Antibody substitutions against an Isoptericola GCN5-related N-acetyltransferase

A tryptophan on a helix is the most distinctive residue of this site on the GCN5-related N-acetyltransferase from Isoptericola. Acidic residues share its helix, while nearby strands and loops present a methionine and several arginines.

Target sequence: MTGFPDYDVVRDDANGRYEARVRGRGPDAGRVIGMLRFREADGVVVMPSTVTDPAFRGHGVAASLTRAALDDARAAGLRVRPDCWYVDEWIDAHPEYADLRASAGGA

Starting antibody Fv: VH: EVQLVESGGGLVQPGGSLRLSCAASGFTLSTYIMHWVRQAPGKGLEWVASIRSKGGYIYYADSVKGRFTISADTSKNTAYLQMNSLRAEDTAVYYCARDVDYTSGAFLFEYWGQGTLVTVSS VL: DIQMTQSPSSLSASVGDRVTITCRASQSIGDDLAWYQQKPGKAPKLLIYSELFKLSGVPSRFSGSRSGTDFTLTISSLQPEDFATYYCQQTYVTPDRTTTFGQGTKVEIK

In silico complex, binder last:
């Protein structure tokens, strides 16, 4: 009970966001502990913001959301505009995702 | 404890200049988004400008672009608002605010200073 | 620019009343809306962001909801300390990264 809970990253197309949701039957089961917002236009996924619940910070929730969103963008053949500074810096720190960046005038 | 202390407000003639300071304590300013938000007497809130020193992100409201410059001195843990070509409609209490530490991208004003009054009048 | 139209401009209510304040965005902003409380002579206080994230120390009687571009702050049982002006703020991120407030709603206790 002292460890960080397991969670799933799920995509919510209706609300344009990825959610980190706590698994299991504990007191926090089903709780949304992080979000990454997105919107798609003209072959580009814009990622304008993230939020991590303050009580659940420091355990890689934002990184898990970012990885899932970037992997999905790649699988969909989309480029990414990381308007969120967390995602922008995360891509800089993980060069294997650098090819996803939408360039000026790119698709 | 997070604290923000604004200073530098006062009376200035139209067309004049004024520099506001926001001294921060209890956190390292450079890794947060710092904001200026103003409130004219008896009116609502208006966002003015934002800076995140790490990464060099700077944003302005259209009403102040070209006249105001936001900056920070990380060695003094202080943000600044240089206000030039001041107009009567710039009269307001100017608040310094720190963004929240659990979002990225959105502008949210969690900690506020006490405000400093700027009056632009002949 | 995204305009935030807040209503009513003011209201009077008694302690214990349910109070609702509405804010309408001029375009879709998803759920990128925050609510602030400001008491006379004080800086504003952030209450709620994105309907889901209520800040520490904000009483349970405060809640946010959304229907399309209409956003509502509800105080389920008004208390004397809730006498204040309330502001909504859109924080929808665009390339220009601007944010705007509604004009405010003053809540007066009868």
């Amino acid at each position: 009970m002292t460890g960080f809970p397991d969670y799933d990253v799920v995509r919510d197309d209706a609300n344009g966001r990825y959610e980190a949701r706590v698994r299991g039957r504990g007191p926090d089961a089903g709780r949304v502990i992080g979000m990454l917002r997105f919107r798609e236009a003209d072959g580009v996924v814009v990622m304008p913001s993230t939020v991590t619940d303050p009580a659940f910070r420091g355990h890689g929730v934002a990184a898990s959301l970012t990885r899932a969103a970037l992997d999905d963008a790649r699988a969909a053949g989309l480029r990414v505009r990381p308007d969120c500074w967390y995602v922008d810096e995360w891509i800089d720190a993980h060069p294997e995702y650098a090819d996803l960046r939408a360039s000026a005038g790119g698709a | 404890e997070v604290q923000l202390v604004e200073s530098g407000g006062g009376l200035v003639q139209p067309g004049g200049s004024l520099r506001l300071s926001c001294a921060a304590s209890g956190f390292t300013l450079s890794t947060y988004i710092m904001h200026w938000v103003r409130q004219a007497p008896g009116k609502g809130l208006e966002w003015v400008a934002s800076i995140r020193s790490k990464g060099g992100y700077i944003y302005y409201a259209d009403s102040v672009k070209g006249r105001f410059t936001i900056s920070a001195d990380t060695s003094k843990n202080t943000a600044y608002l240089q206000m030039n070509s001041l107009r009567a409609e710039d009269t307001a209490v100017y608040y310094c605010a720190r963004d929240v530490d659990y979002t990225s991208g959105a502008f949210l004003f969690e900690y506020w200073g006490q405000g400093t009054l700027v009056t632009v009048s002949s | 620019d995204i305009q935030m139209t807040q209503s009513p401009s003011s209201l009077s209510a008694s302690v214990g009343d349910r109070v609702t304040i509405t804010c309408r965005a001029s375009q879709s902003i998803g759920d990128d809306l925050a609510w602030y409380q400001q008491k006379p002579g004080k800086a504003p206080k952030l209450l709620i962001y994105s309907e889901l994230f209520k800040l520490s120390g904000v009483p349970s009687r405060f809640s946010g909801s959304r229907s399309g571009t209409d956003f509502t702050l509800t105080i389920s049982s008004l208390q004397p300390e809730d006498f204040a002006t309330y502001y909504c703020q859109q924080t929808y991120v665009t390339p220009d990264r601007t944010t705007t407030f509604g004009q405010g709603t003053k809540v007066e206790i009868k």

Numbering runs sequentially along each chain. All structures and binding outcomes here were computed, and nothing was measured.

At the start, heavy-chain Ile33, Arg52 and Tyr57 gathered around target Trp85, while light-chain Asp31 and Asp32 paired with target Arg37. Each mutant was compared with the best design so far, called the parent.

1. Heavy-chain D101H + light-chain Y92R ranked worse than the starting design. Light-chain Tyr92 in CDR-L3 had rested against target Arg39 and hydrogen-bonded to it, whereas arginine found no stable partner, possibly because of charge repulsion. Heavy-chain His101 in CDR-H3 only grazed target Arg57, as the aspartate had. Neither substitution could be blamed alone, and both were dropped.

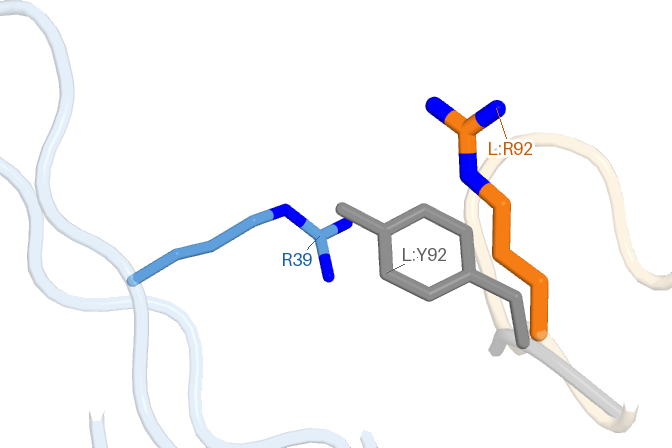
Light-chain Y92R beside target Arg39, with the old side chain in gray, the new one in orange and the target in blue. The close-ups each come from a single predicted structure, whose polar contacts are dashed; the text follows the consensus of the predictions, so the two can differ.

2. Heavy-chain D101N + light-chain Y49S + F53Y + Y92F came out behind in the prediction. Light-chain framework position 49 lost its hydrogen bond to target Arg37, and position 53 in CDR-L2 left target Met35 and Val51. Light-chain Phe92 still lay against target Arg39 but lacked the hydrogen bond. These losses probably outweighed the closer contact of heavy-chain Asn101 with target Arg57.

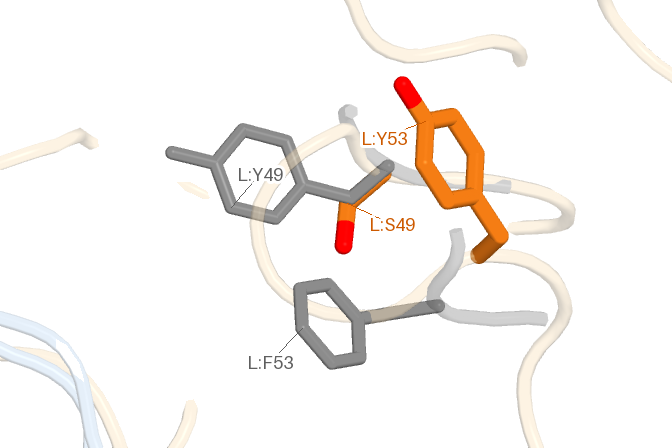
Light-chain F53Y + Y49S, with the old binder laid onto the new pose.

3. With heavy-chain G105R, the design ranked worse. This CDR-H3 glycine had sat just within reach of target Pro48, Ser49 and Trp85. Arginine hydrogen-bonded to the backbone of target Asp83, but light-chain Arg97 lost its own bond to that backbone. The long side chain seems to have displaced an existing partner while adding bulk and positive charge.

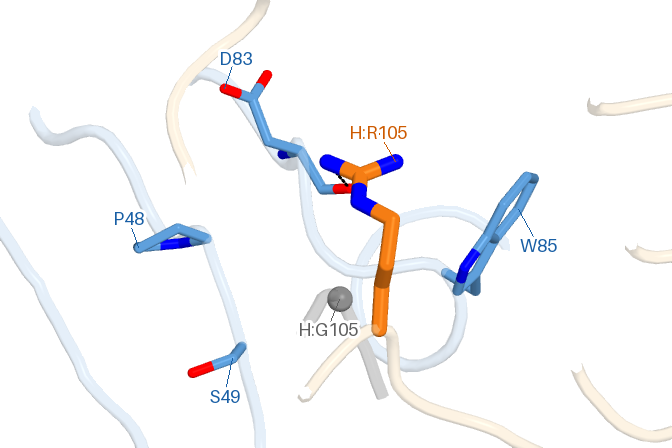
Heavy-chain G105R among target Pro48, Ser49, Asp83 and Trp85.

4. Light-chain Y92N ranked about level with the parent and was not kept. Asparagine gave up both the packing and the hydrogen bond with target Arg39, so those contacts apparently contributed little. The setback in mutant 1 therefore more likely came from the incoming arginine or histidine than from removing the tyrosine.

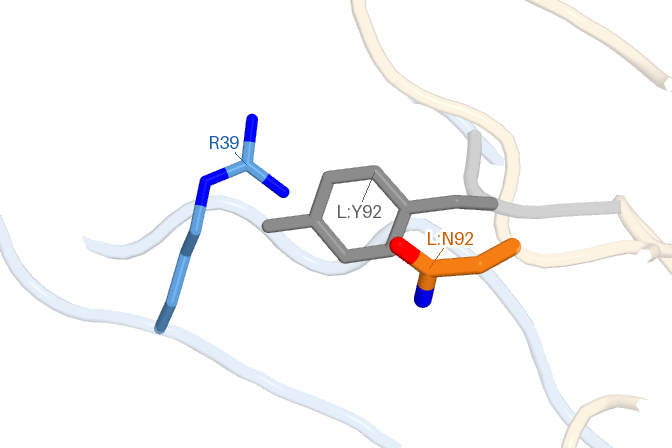
Light-chain Y92N next to target Arg39.

5. Light-chain V93L came out ahead and became the parent. In CDR-L3, valine had contacted target Pro48 and made a backbone hydrogen bond to target Arg39, while leucine only skimmed target Pro48 and Ser49. The gains lay elsewhere: heavy-chain Thr103 made a backbone hydrogen bond to target Thr50, light-chain Asp32 paired with target Arg39, and light-chain Arg97 bonded to the backbone of target Pro48. Leucine probably helped indirectly, by changing how neighboring loops settled.

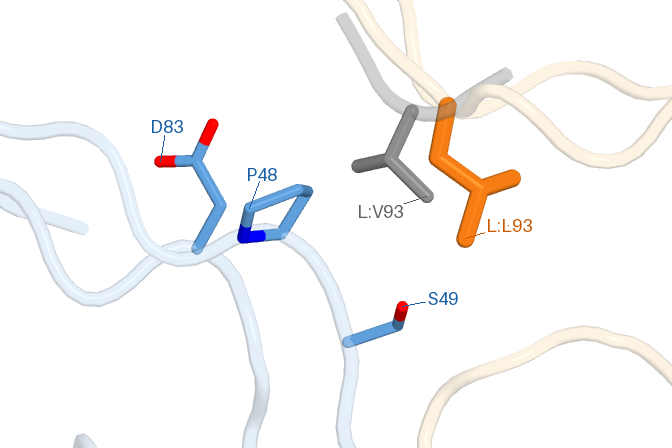
Light-chain V93L near target Pro48, Ser49 and Asp83.

6. The light-chain F53H mutant ranked worse. In the new parent, phenylalanine spread across target Val32, Ile33, Gly34, Met35, Val51 and Asp53, of which histidine retained only Val32 and Met35. Light-chain Asp31 and Tyr49 also let go of target Arg37. A smaller, more polar ring appears to be a poor match for this largely nonpolar patch.

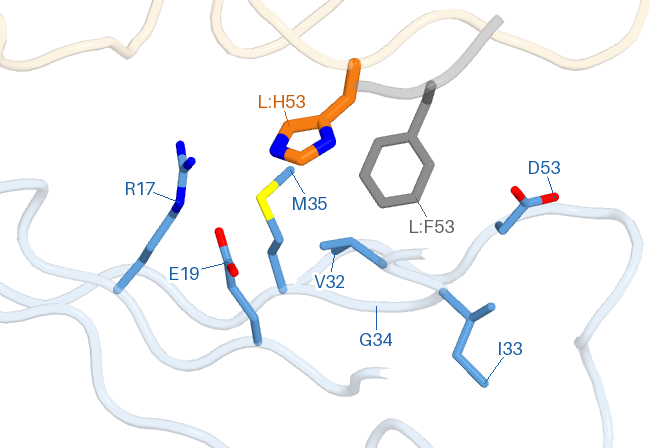
Light-chain F53H with target residues including Val32, Ile33, Gly34, Met35 and Asp53.

7. Heavy-chain G105N + light-chain L55I left the ranking essentially unchanged, so the parent stayed. Heavy-chain Asn105 preserved the backbone-to-backbone hydrogen bond that glycine now made with target Thr50, and added packing against target Cys84 and Trp85. Light-chain position 55 in CDR-L2 lost a faint contact with target Pro54, and light-chain Ser50 came away from target Met35. Gains and losses may have cancelled.

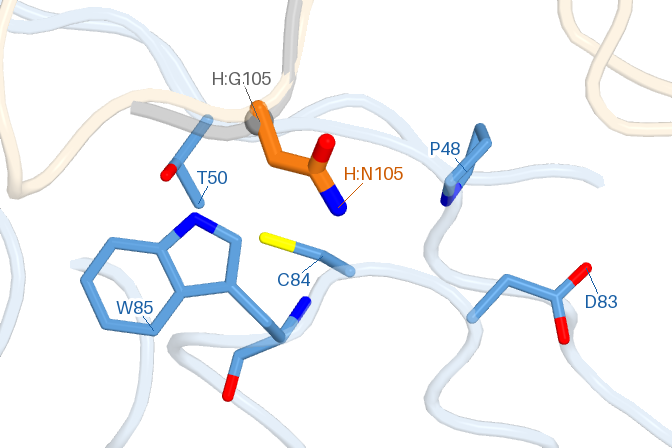
Heavy-chain G105N with target Pro48, Thr50, Asp83, Cys84 and Trp85.

8. Heavy-chain I33V + Y59F + A106V + L108I fell behind the parent. On the heavy chain, Val33 still met target Trp85, Phe59 joined it, and Val106 pressed against target Val51 as position 108 withdrew. However, heavy-chain Thr103 lost its backbone bond to target Thr50, and light-chain Asp32 lost its salt bridge to target Arg39. The added hydrophobic contact apparently did not repay those polar losses.

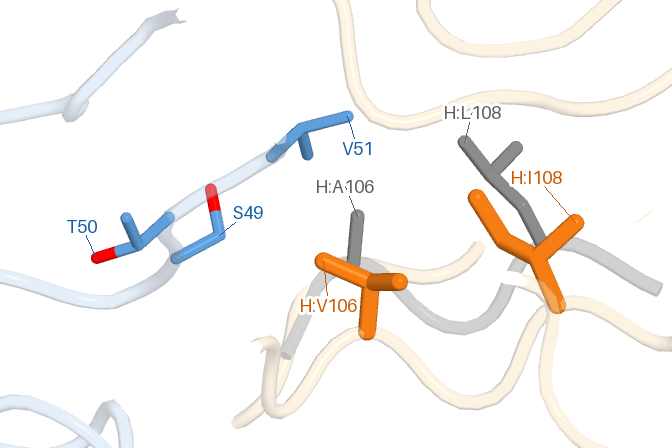
Heavy-chain A106V + L108I beside target Ser49, Thr50 and Val51.

9. Heavy-chain G105S + F107Y ranked better, and both substitutions were carried forward. Serine kept the backbone pairing with target Thr50 and used its hydroxyl to bond to that same backbone, while heavy-chain Ser104 settled against target Val51. Neither ring at heavy-chain position 107 had a lasting target contact. Serine is thus the more obvious explanation, although tyrosine could have helped shape the loop.

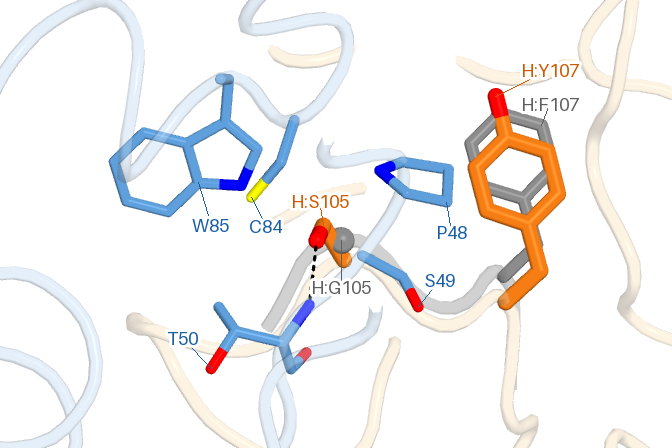
Heavy-chain G105S + F107Y with target Pro48, Ser49, Thr50, Cys84 and Trp85.

10. Heavy-chain K54Y + G55Y + Y57N + light-chain L52Y came out behind, and the pose shifted. In CDR-H2, heavy-chain Tyr55 reached target Glu89 and Asp92, while light-chain Tyr52 covered target Val32 and Met35. Heavy-chain Asn57, however, reproduced neither the tyrosine's packing against target Trp85 nor its hydrogen bond to target Asp88. Losing that ring is a plausible cause, though it was not isolated.

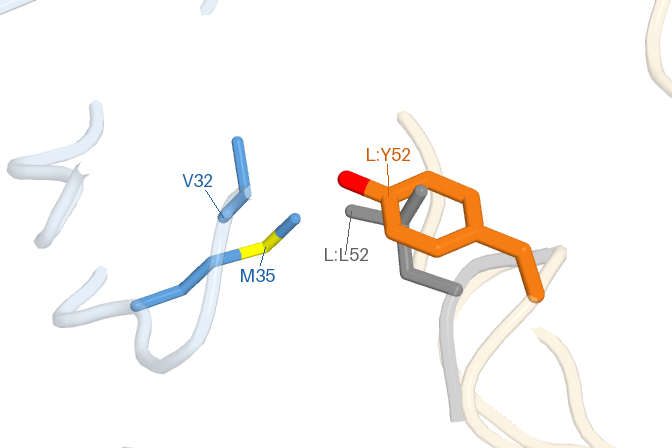
Light-chain L52Y near target Val32 and Met35, with the old binder laid onto the new pose.

11. Heavy-chain S105M ranked far worse. Methionine lay against target Trp85 but gave up the serine's hydrogen bonding to target Thr50. Its neighbors loosened too, with heavy-chain Val100, Thr103 and Ser104 losing contacts with target Pro54, Thr52 and Val51, respectively. Together with the arginine in mutant 3, this suggests that long side chains here keep CDR-H3 from sitting well on the target.

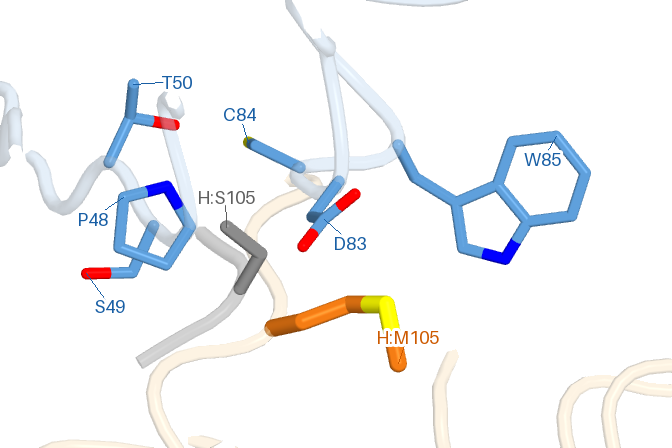
Heavy-chain S105M with target residues including Thr50, Cys84 and Trp85.

12. Heavy-chain D99N + V100T roughly tied with the parent and was set aside. Heavy-chain position 99 had no stable target contact in either form, and threonine lost the valine's packing against target Pro54. Heavy-chain Glu110 gained a salt bridge to target Arg57, while heavy-chain Tyr102 left that arginine and heavy-chain Ser104 left target Val51 and Trp85. CDR-H3 seemingly exchanged contacts of similar worth.

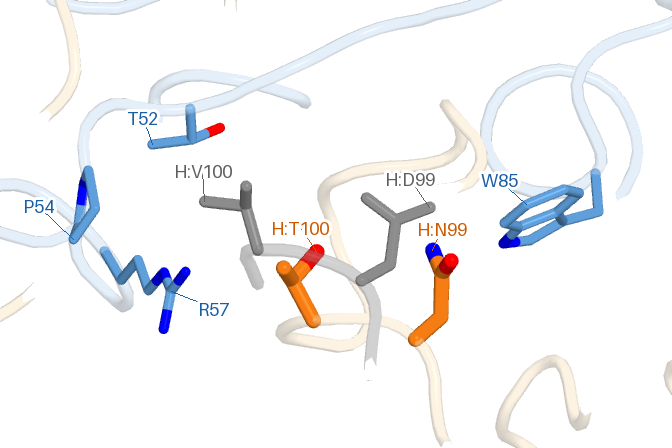
Heavy-chain D99N + V100T with target Thr52, Pro54, Arg57 and Trp85.

13. Heavy-chain D101K put the design far behind in the prediction. By this stage, the aspartate lay against target Arg57 and formed a salt bridge with it. Lysine held no contact, the pose moved, and heavy-chain Thr103 lost its hold on target Thr52 and Ala62. Turning an attractive charge pair into a repulsive one is the likely reason.

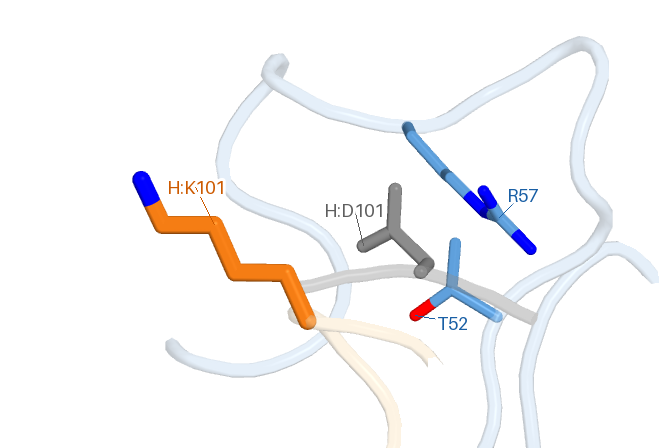
Heavy-chain D101K near target Thr52 and Arg57.

14. Heavy-chain R52N + Y57Q + Y102F + light-chain S50D ranked far worse. Light-chain Asp50 turned the serine's hydrogen bonds with target Arg17 and Arg37 into salt bridges. Heavy-chain Asn52 and Gln57 still touched target Trp85, but their predecessors' links to target Glu89 and Asp88 were gone, as was the backbone pairing of heavy-chain Ser105 with target Thr50. Any benefit from matching charges on the light chain was presumably swamped by the heavy-chain losses.

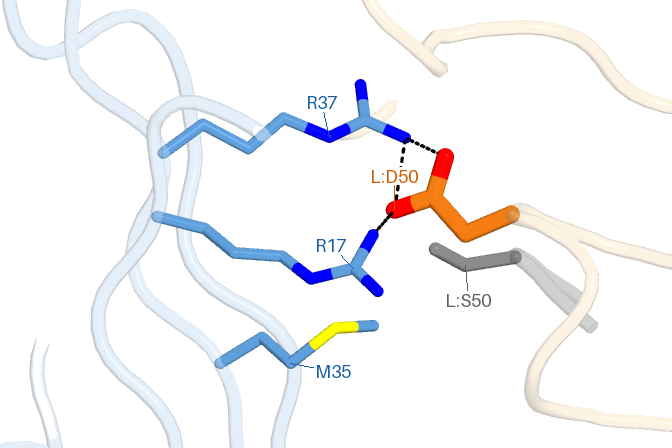
Light-chain S50D among target Arg17, Met35 and Arg37.

15. Heavy-chain Y32R + G55A + D101T + light-chain Y49I came out far behind. Heavy-chain Thr101 could not form the salt bridge to target Arg57, and light-chain Ile49 only brushed target Val51, where tyrosine had packed. Heavy-chain positions 32 and 55 stayed peripheral, yet the unchanged heavy-chain Tyr57 lost target Trp85 and Asp88. The result fits a need for the aspartate, as in mutant 13, but the other substitutions may share the blame.

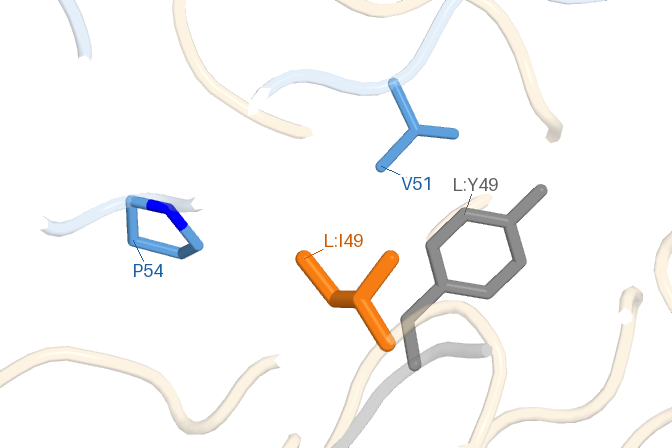
Light-chain Y49I near target Val51 and Pro54, with the old binder laid onto the new pose.

16. Heavy-chain D99N + V100T + light-chain D31I + L52N ranked better and was kept. In CDR-L1, light-chain Ile31 traded salt bridges with target Arg17 and Arg37 for packing against target Arg17 and Met35, while light-chain Asn52 lost the leucine's marginal contacts. The pose shifted, bringing heavy-chain Tyr102 and Ser105 against target Trp85 and pairing heavy-chain Glu110 with target Arg57. Since the heavy-chain pair had been neutral in mutant 12, the gain probably depended on the light-chain substitutions, alone or in combination with it. Isoleucine plausibly suits a surface formed by methionine and the aliphatic part of arginine.

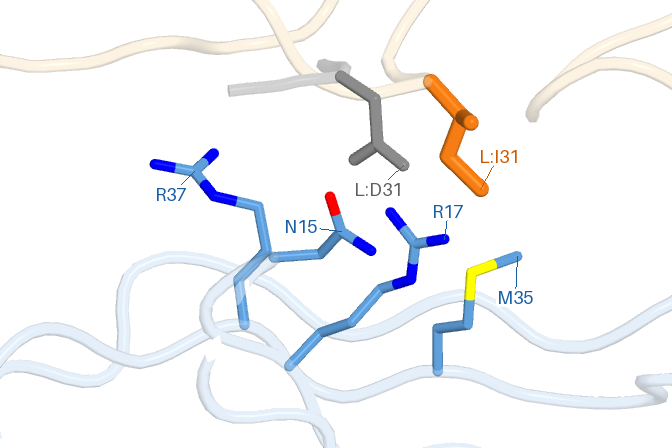
Light-chain D31I with target Asn15, Arg17, Met35 and Arg37.

Mutant 16 was the best design overall, ranking far better than the start with a confidently predicted interface. It carried heavy-chain D99N + V100T + G105S + F107Y and light-chain D31I + L52N + V93L.

Final antibody Fv: VH: EVQLVESGGGLVQPGGSLRLSCAASGFTLSTYIMHWVRQAPGKGLEWVASIRSKGGYIYYADSVKGRFTISADTSKNTAYLQMNSLRAEDTAVYYCARNTDYTSSAYLFEYWGQGTLVTVSS VL: DIQMTQSPSSLSASVGDRVTITCRASQSIGIDLAWYQQKPGKAPKLLIYSENFKLSGVPSRFSGSRSGTDFTLTISSLQPEDFATYYCQQTYLTPDRTTTFGQGTKVEIK

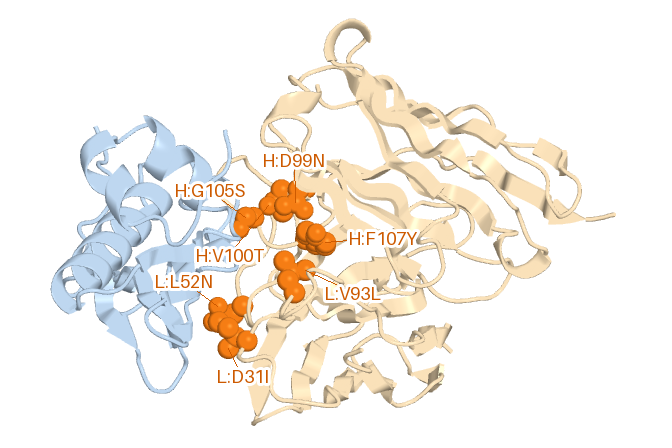
The whole final complex, with the target in pale blue, the binder in pale orange and side chains that differ from the start as orange spheres.

Against this target, the predictions favor a CDR-H3 that hydrogen-bonds along the strand at target Thr50 and Thr52, using heavy-chain Thr103, Ser104 and a small polar residue such as serine at 105. They also favor aspartate at heavy-chain 101, opposite target Arg57. Around target Trp85, the preferred designs kept heavy-chain Ile33, Arg52 and Tyr57, the latter two also reaching target Glu89 and Asp88, though these positions were only changed in combinations.

On the light chain, the predictions favor phenylalanine at 53 over the patch around target Met35 and Val51, leucine at 93 and, less certainly, a hydrophobic residue at 31, while position 92 tolerated asparagine. They disfavor long side chains at heavy-chain 105, positive charge at heavy-chain 101, a more polar ring at light-chain 53, and extra packing bought at the cost of hydrogen bonds to target Thr50.